# Minibinder design review: a Prevotellaceae RNA polymerase sigma-70 factor

Target sequence: MEIAKDIILRMAQGDQSAFETMFRRFYPKVHRFVSLLLKNREDTNDVCQIIFIKVWNKREKFIRIRDFDAYLFILTKYTVINYLSTQRSIPLDIDNLANLYANTSSPYDDVVAKDTQVLIDMVVENMPPQRQAVYRMSREQHLTNEEIAACLGIQKKTVENHLNLALKEIKKTLYLMVFIVWHWV

Starting binder sequence: SEEEERRRIRKELKKEAKRLARQAIATFKIIKELKKSEDEDAKEIRKILIKLFFRLEEEIGDIKFYILWLE

Modelled complex:
């Protein structure tokens, strides 16, 4: 989608009327894109608001921008991904992801998604060593956070942080794979 | 025209995504086979392939998001 370069430049210089013109031009496109990814009206509206607040706050970056549409795409994509990784809009049940993959028809889904446990193991193996150890001690050896802290000689809060980061990384990767496998062929 | 350019870009992106998906599938199968080996060289190769697999996954996702953006 193309917009007059003078509108983008005026917005970059703080012209609120130019921002409103840009907003009216791009909001339908951004909203459609986000709504296809989130499927929840309230989450879609929240993410769209975040995106355009960021555009206004970072407006000075557009003084020399060559392709505003490409910038907006990148901003929108990363804002959606970050929103999903916080677990506020879509509950992910890692134990139940195999059921989600079983309902897809993509050739990629048929091979990769059906081996969900292999995918989780690959994500965990790619983690920093201490985070990997903490995750495996918690989920595979069923140790409590206190037991893990004692075993590794670290604080219980550090164990909790490692577990939170490990679960976020797993959810982000698997959730993106669910998005990747939805119909495109 | 702009519409023809968008159609051409989407067609090329779909072709590239399919190519990367075939590579990701092949990489995944090799990773699974190398898990069976206790050879140290096989373990090292497997670590490299796991990193490649996730880079392929990310690139495929980016392409699919951009195809959706262009619609």
């Amino acid at each position: 989608m193309e917009i007059a370069k003078d509108i983008i430049l005026r917005m970059a210089q703080g012209d609120q009327s130019a921002f409103e013109t840009m907003f009216r031009r791009f909001y339908p496109k951004v909203h459609r894109f986000v709504s296809l990814l989130l499927k929840n009206r309230e989450d879609t509206n929240d993410v769209c608001q975040i995106i355009f607040i960021k555009v206004w706050n970072k407006r000075e970056k557009f003084i020399r921008i060559r392709d505003f549409d490409a910038y907006l795409f990148i901003l929108t994509k990363y804002t959606v991904i970050n929103y999903l990784s916080t677990q506020r809009s879509i509950p992910l049940d890692i134990d139940n992801l195999a059921n989600l993959y079983a309902n897809t028809s993509s050739p990629y889904d048929d091979v990769v998604a059906k081996d969900t446990q292999v995918l989780i193991d690959m994500v965990v193996e790619n983690m920093p060593p201490q985070r990997q150890a903490v995750y495996r001690m918690s989920r595979e050896q069923h140790l409590t956070n206190e037991e893990i802290a004692a075993c590794l000689g670290i604080q219980k809060k550090t164990v909790e942080n490692h577990l939170n980061l490990a679960l976020k990384e797993i959810k982000k990767t698997l959730y993106l794979m669910v998005f990747i496998v939805w119909h495109w062929v | 025209s702009e519409e023809e350019e968008r159609r051409r870009i989407r067609k090329e992106l779909k072709k590239e995504a399919k190519r990367l998906a075939r590579q990701a599938i092949a990489t995944f199968k090799i990773i699974k086979e190398l898990k069976k080996s206790e050879d140290e060289d096989a373990k090292e190769i497997r670590k490299i392939l796991i990193k490649l697999f996730f880079r392929l996954e990310e690139e495929i996702g980016d392409i699919k998001f951009y195809i959706l953006w262009l619609e």

The target is an RNA polymerase sigma-70 factor from Prevotellaceae, and the 71-residue binder meets a mostly helical site on it with two helices. The first runs past target Trp184, Tyr108, Asp115 and Met122. The second passes target Met122 and Ile180 and reaches an aromatic patch around target Phe33 and Phe73.

All structures here are computed, so every effect on binding is a prediction rather than a measurement. Each step makes substitutions in the current lead, the best binder so far, and is compared with it.

## Step 1

A21I + E57Q is predicted to improve binding and becomes the current lead. In the first helix, binder Ala21 only grazes target Tyr108, whereas the larger isoleucine packs against it. In the second, binder residue 57 loses its charge and shifts from target Met177 to Ile180. Added hydrophobic packing is a plausible cause, though neither substitution is tested alone.

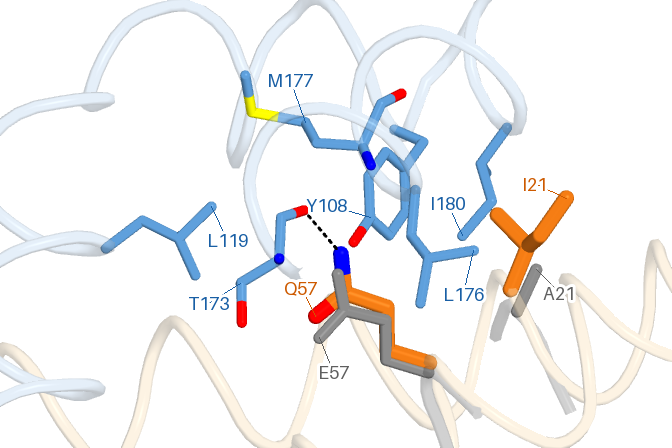
A21I and E57Q near target Tyr108, Met177 and Ile180, with old side chains gray, new ones orange and target residues blue. The close-ups each come from a single predicted structure, whose polar contacts are dashed; the description keeps to bonds found in a majority of the models.

## Step 2

I31K + K51H ranks far lower and is dropped. In the current lead, binder Ile31 rests on target Met122 and binder Lys51 hardly reaches target Asn126. The variant cannot be placed reliably, so its contacts are unknown. Putting a charge against a hydrophobic methionine may be part of the cost.

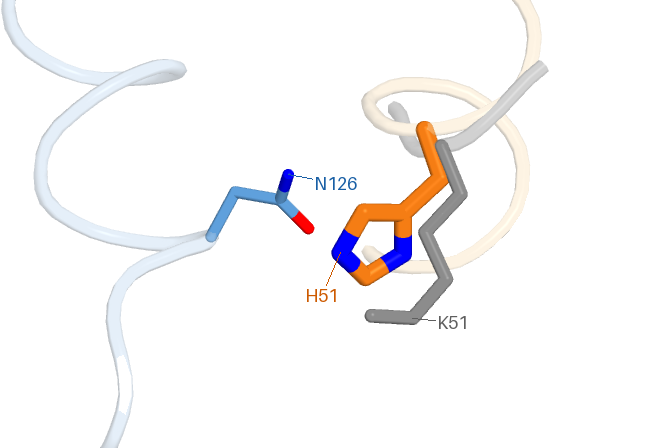
K51H beside target Asn126, with the variant overlaid on the earlier design's pose.

## Step 3

K64I + F65L leaves the ranking about the same and is not kept. Binder Ile64 retains target Phe179 and Ile180 and trades Trp184 for His183, but lacks lysine's hydrogen bond to the Ile180 backbone. Binder Leu65 stays in the aromatic patch while losing target Ile81 and Leu176. New packing elsewhere, including binder Lys18 and Ile21 on target Trp184, may offset these losses.

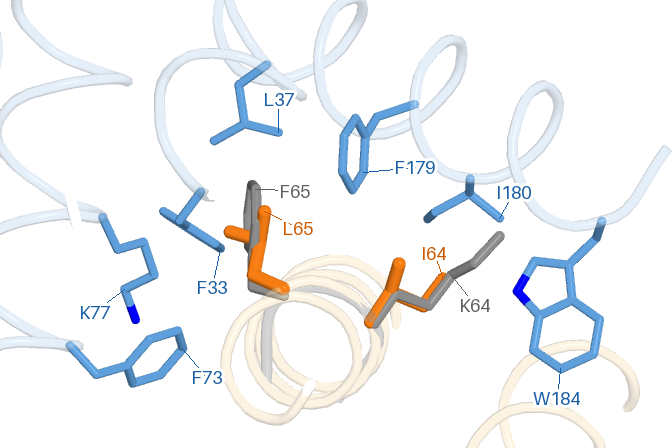
K64I and F65L among target Phe33, Phe73, Phe179, Ile180 and Trp184.

## Step 4

With F65L + I67L, predicted binding is essentially unchanged, and the current lead stands. Binder Leu65 keeps target Phe33, Leu37, Phe73 and Lys77 but gives up Ile81, Leu176 and Phe179. Binder residue 67 loses its steady contact with target Trp184. These outer contacts appear dispensable while a hydrophobic side chain occupies the patch.

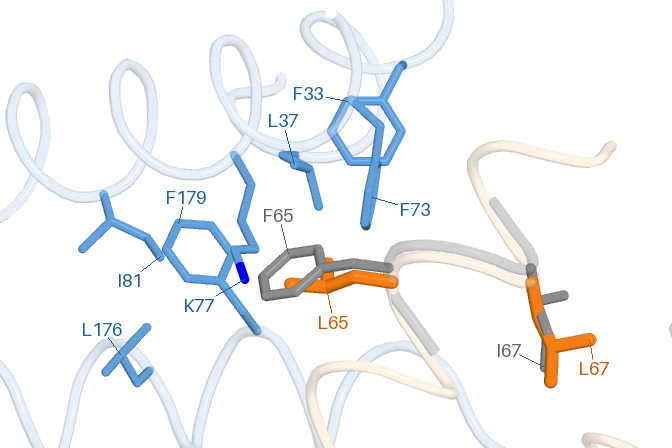
F65L and I67L, shown with target Phe33, Leu37, Phe73, Ile81 and Leu176.

## Step 5

Q57E + G61A ranks higher and is carried forward. The restored binder Glu57 keeps target Ile180, adds Leu176 and hydrogen-bonds to the Met177 backbone. Binder Ala61 packs against target Leu176 and Ile180, where glycine only skimmed the surface, and binder Lys14 picks up target Val185. Alanine may fill a small gap and steady the helix, but its share cannot be separated from glutamate's.

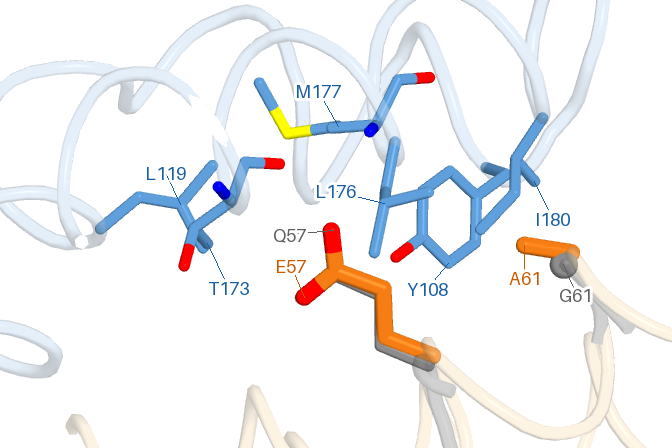
Q57E and G61A beside target Leu176, Met177 and Ile180.

## Step 6

K64M + E71S is predicted to improve binding greatly and gives the new current lead. Binder Met64 lies against target Phe179, Ile180 and His183, giving up Trp184 and lysine's hydrogen bond. At the binder's C-terminus, Ser71 makes a backbone hydrogen bond to target Arg32, which glutamate scarcely contacted. Binder Leu68 also moves from target Leu36 and Leu37 to Phe179.

A flexible, uncharged side chain plausibly suits the largely nonpolar surroundings of position 64, although the new terminal contact could matter as much.

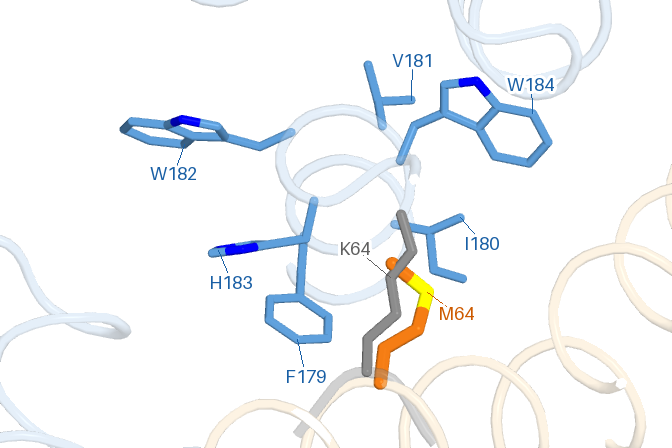
K64M with target Phe179, Ile180, His183 and Trp184.

## Step 7

F28P + I31F is predicted to impair binding severely and is discarded. Binder Phe28 normally spans target Val111, Val112, Asp115, Val118 and Met122, with binder Ile31 alongside on that methionine. No dependable bound arrangement emerges for the variant. Proline removes the ring and probably distorts the first helix, and extra bulk at position 31 may add strain.

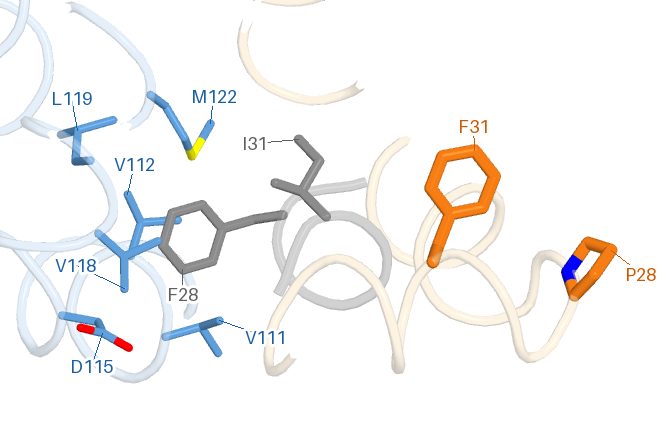
F28P and I31F superimposed on the earlier pose, near target Val111, Asp115, Val118 and Met122.

## Step 8

A61S + M64I ranks lower, so the current lead stays. Binder residue 61 switches from target Leu176 to Phe179, while binder Ile64 touches the same residues as methionine. Serine's hydroxyl may be poorly suited to this nonpolar spot, or branched isoleucine may fit less comfortably. Both also favor helices less than the residues they replace.

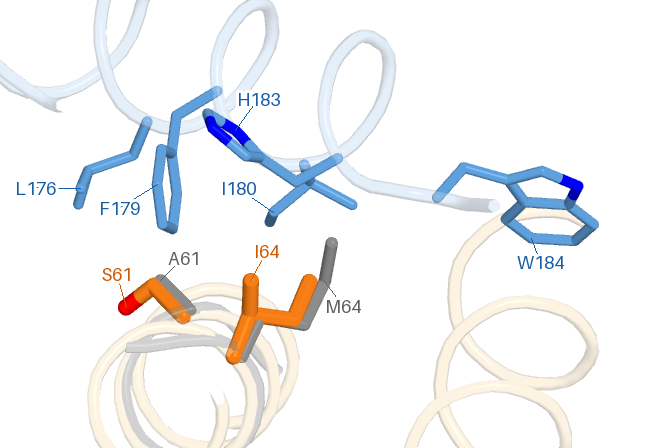
A61S and M64I near target Leu176, Phe179, Ile180 and His183.

## Step 9

K32M + M64F is predicted to impair binding and is set aside. Binder Met32 still touches target Val118 but cannot form lysine's salt bridge to target Asp115. Binder Phe64 keeps methionine's partners, and binder Ala61 gains target Ile180. The missing charge pair is the most visible explanation, though the rigid ring at 64 could also contribute.

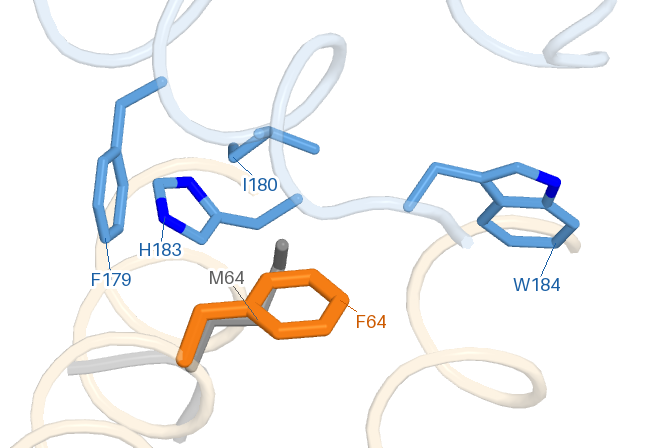
M64F against target Phe179, Ile180 and His183.

## Step 10

K29R + F54I ranks higher, and both substitutions are kept. Binder Arg29 contacts target Val111 as lysine did. Binder Ile54 retains target Asn126 but loses Leu119, Met122, Val123 and Thr173, while binder Glu57 gains a hydrogen bond to target Tyr108. The local contacts do not explain the gain; a smaller residue at 54 may let the neighboring interface settle better.

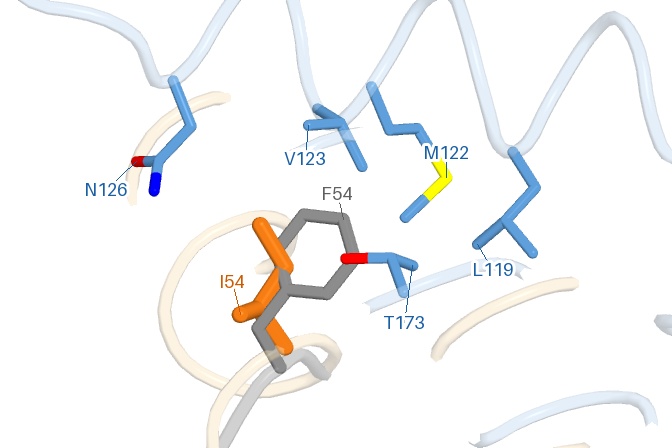
F54I among target Leu119, Met122, Val123, Asn126 and Thr173.

## Step 11

K18R + D41E makes no appreciable difference to the ranking and is not adopted. Binder Arg18 stays on target Val185 and hydrogen-bonds to its backbone but loses target Trp184, possibly an even trade. Binder residue 41 has no lasting target contact as either acid.

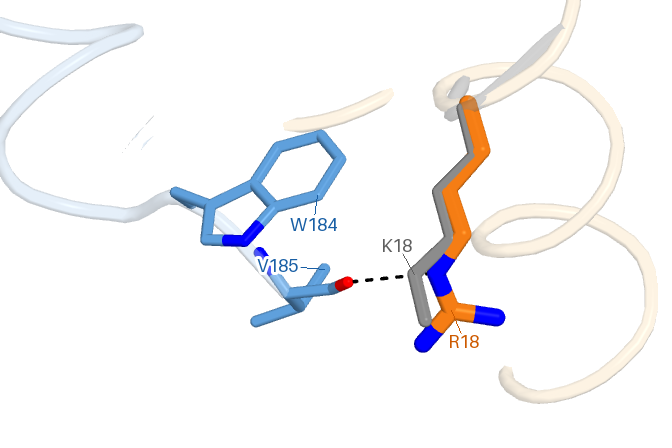
K18R beside target Trp184 and Val185.

## Step 12

K32H + F65E ranks far lower and is rejected. In the current lead, binder Lys32 pairs with target Asp115 and binder Phe65 fills the aromatic patch. The variant's placement is too uncertain to give contacts. Since leucine is tolerated at 65, burying a carboxylate probably costs more than losing the ring. Histidine, being mostly neutral, may also weaken the charge pair.

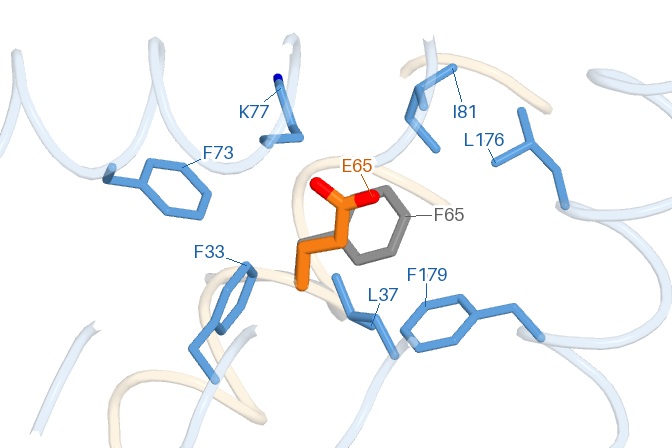
F65E laid over the earlier pose, among target Phe33, Leu37, Phe73 and Lys77.

## Step 13

F28Y + Y66F is predicted to impair binding, leaving the current lead in place. Binder Tyr28 keeps phenylalanine's packing and adds a hydrogen bond to target Asp115, and binder Phe66 remains on target Phe73. The contacts reveal no loss. One possibility is that the new bond does not repay the cost of partly burying a hydroxyl.

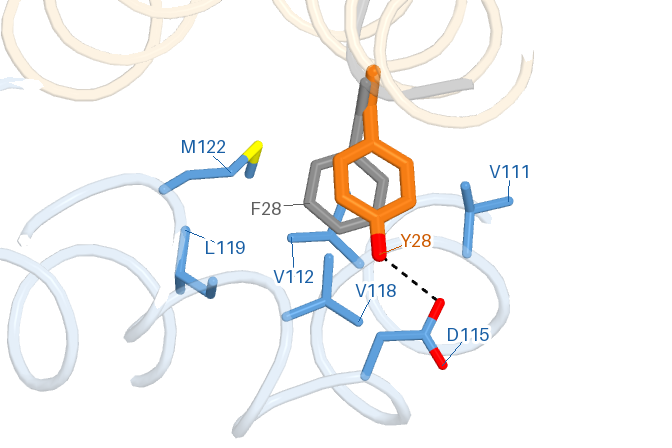
F28Y with target Val111, Val112, Asp115, Val118 and Met122.

## Step 14

A24K + E58D ranks far lower and is not retained. Binder Ala24 lightly brushes target Tyr108, and binder Glu58 forms a salt bridge with target Lys172; the variant yields no trustworthy pose for comparison. Lysine may crowd the space at 24, and the shorter aspartate may fall short of its partner.

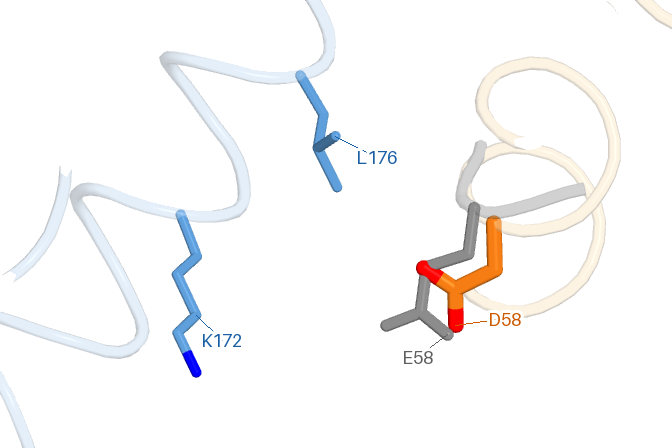
E58D near target Lys172 and Leu176.

## Step 15

For E57Y + E58W, the prediction is greatly impaired binding, and the current lead holds. Both rings find new packing, binder Tyr57 on target Leu119 and Thr173, and binder Trp58 on target Ile81 and Leu176. Tyrosine also hydrogen-bonds to the target backbone. However, the salt bridge to target Lys172 and the hydrogen bonds to target Tyr108 and Asn126 disappear, and binder Ile25 leaves Tyr108. Added bulk seems a poor replacement for these interactions.

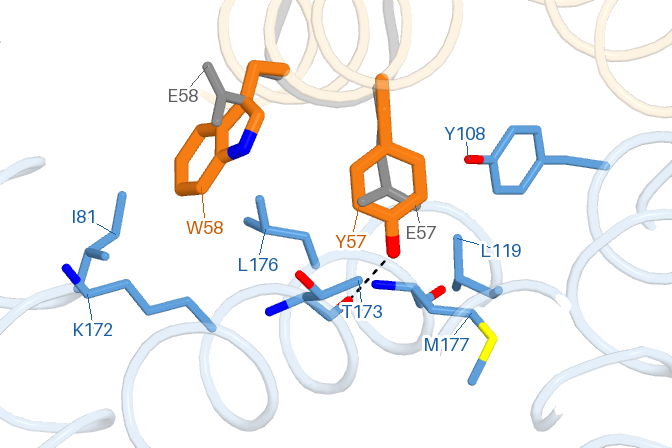
E57Y and E58W among target Ile81, Tyr108, Lys172, Thr173 and Leu176.

## Step 16

K18H + E57R ranks far lower and is dropped. Binder His18 keeps target Trp184 and exchanges packing on Val185 for a hydrogen bond to its backbone. Binder Arg57 hydrogen-bonds to target Thr173 instead of Tyr108 and brings a positive charge close to target Lys172. The binder's first helix also loses some packing on target Tyr108 and Val111. Charge repulsion, with a resulting shift of the binder, is a plausible cause.

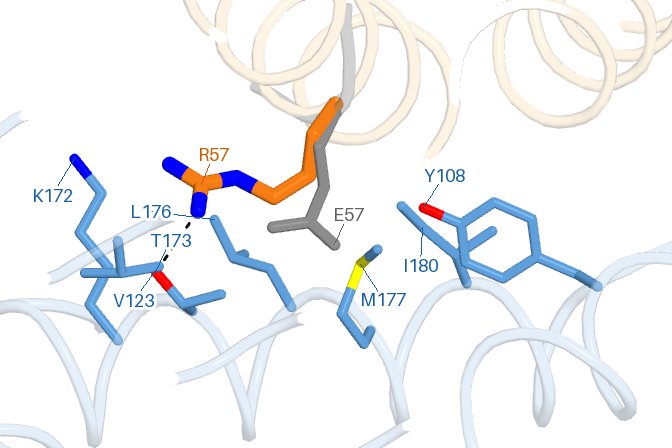
E57R near target Tyr108, Lys172, Thr173 and Met177.

## The best design

The lead from step 10 is the best overall and ranks far higher than the start. It carries A21I + K29R + F54I + G61A + K64M + E71S, and its interface is modeled with confidence.

Final binder sequence: SEEEERRRIRKELKKEAKRLIRQAIATFRIIKELKKSEDEDAKEIRKILIKLFIRLEEEIADIMFYILWLS

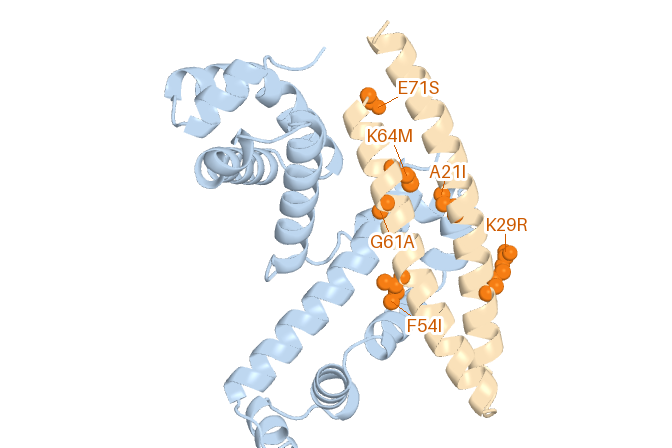
The final complex, with the target pale blue, the binder pale orange and side chains that differ from the start as orange spheres.

## What this target wants

The predictions favor hydrophobic anchors bordered by matched charges, although paired substitutions leave individual contributions uncertain. On the binder's first helix, they favor Ile21 and Ile25 against target Tyr108, and Phe28 and Ile31 around target Met122. On the second, binder Phe65 and Trp69 occupy the target's Phe33 and Phe73 patch; leucine is tolerated at 65, and 69 is never varied. The target stretch from Leu176 to His183 is best matched by a small alanine at binder position 61 and a flexible methionine at 64. Binder position 54 needs no aromatic ring.

Among polar contacts, the favored design pairs binder Lys32, Arg46, Glu58 and Asp62 with target Asp115, Glu125, Lys172 and Lys77, respectively. Binder Glu57 hydrogen-bonds to target Tyr108, and the binder's Ser71 backbone to target Arg32.

The predictions argue against charges at binder positions 24, 31 and 65, proline at 28, added hydroxyls at 28 or 61, and large rings at 57 and 58. They also disfavor giving up the salt bridges at 32 and 58 or placing a positive charge beside target Lys172. Extra contacts alone are an unreliable guide to better predicted binding.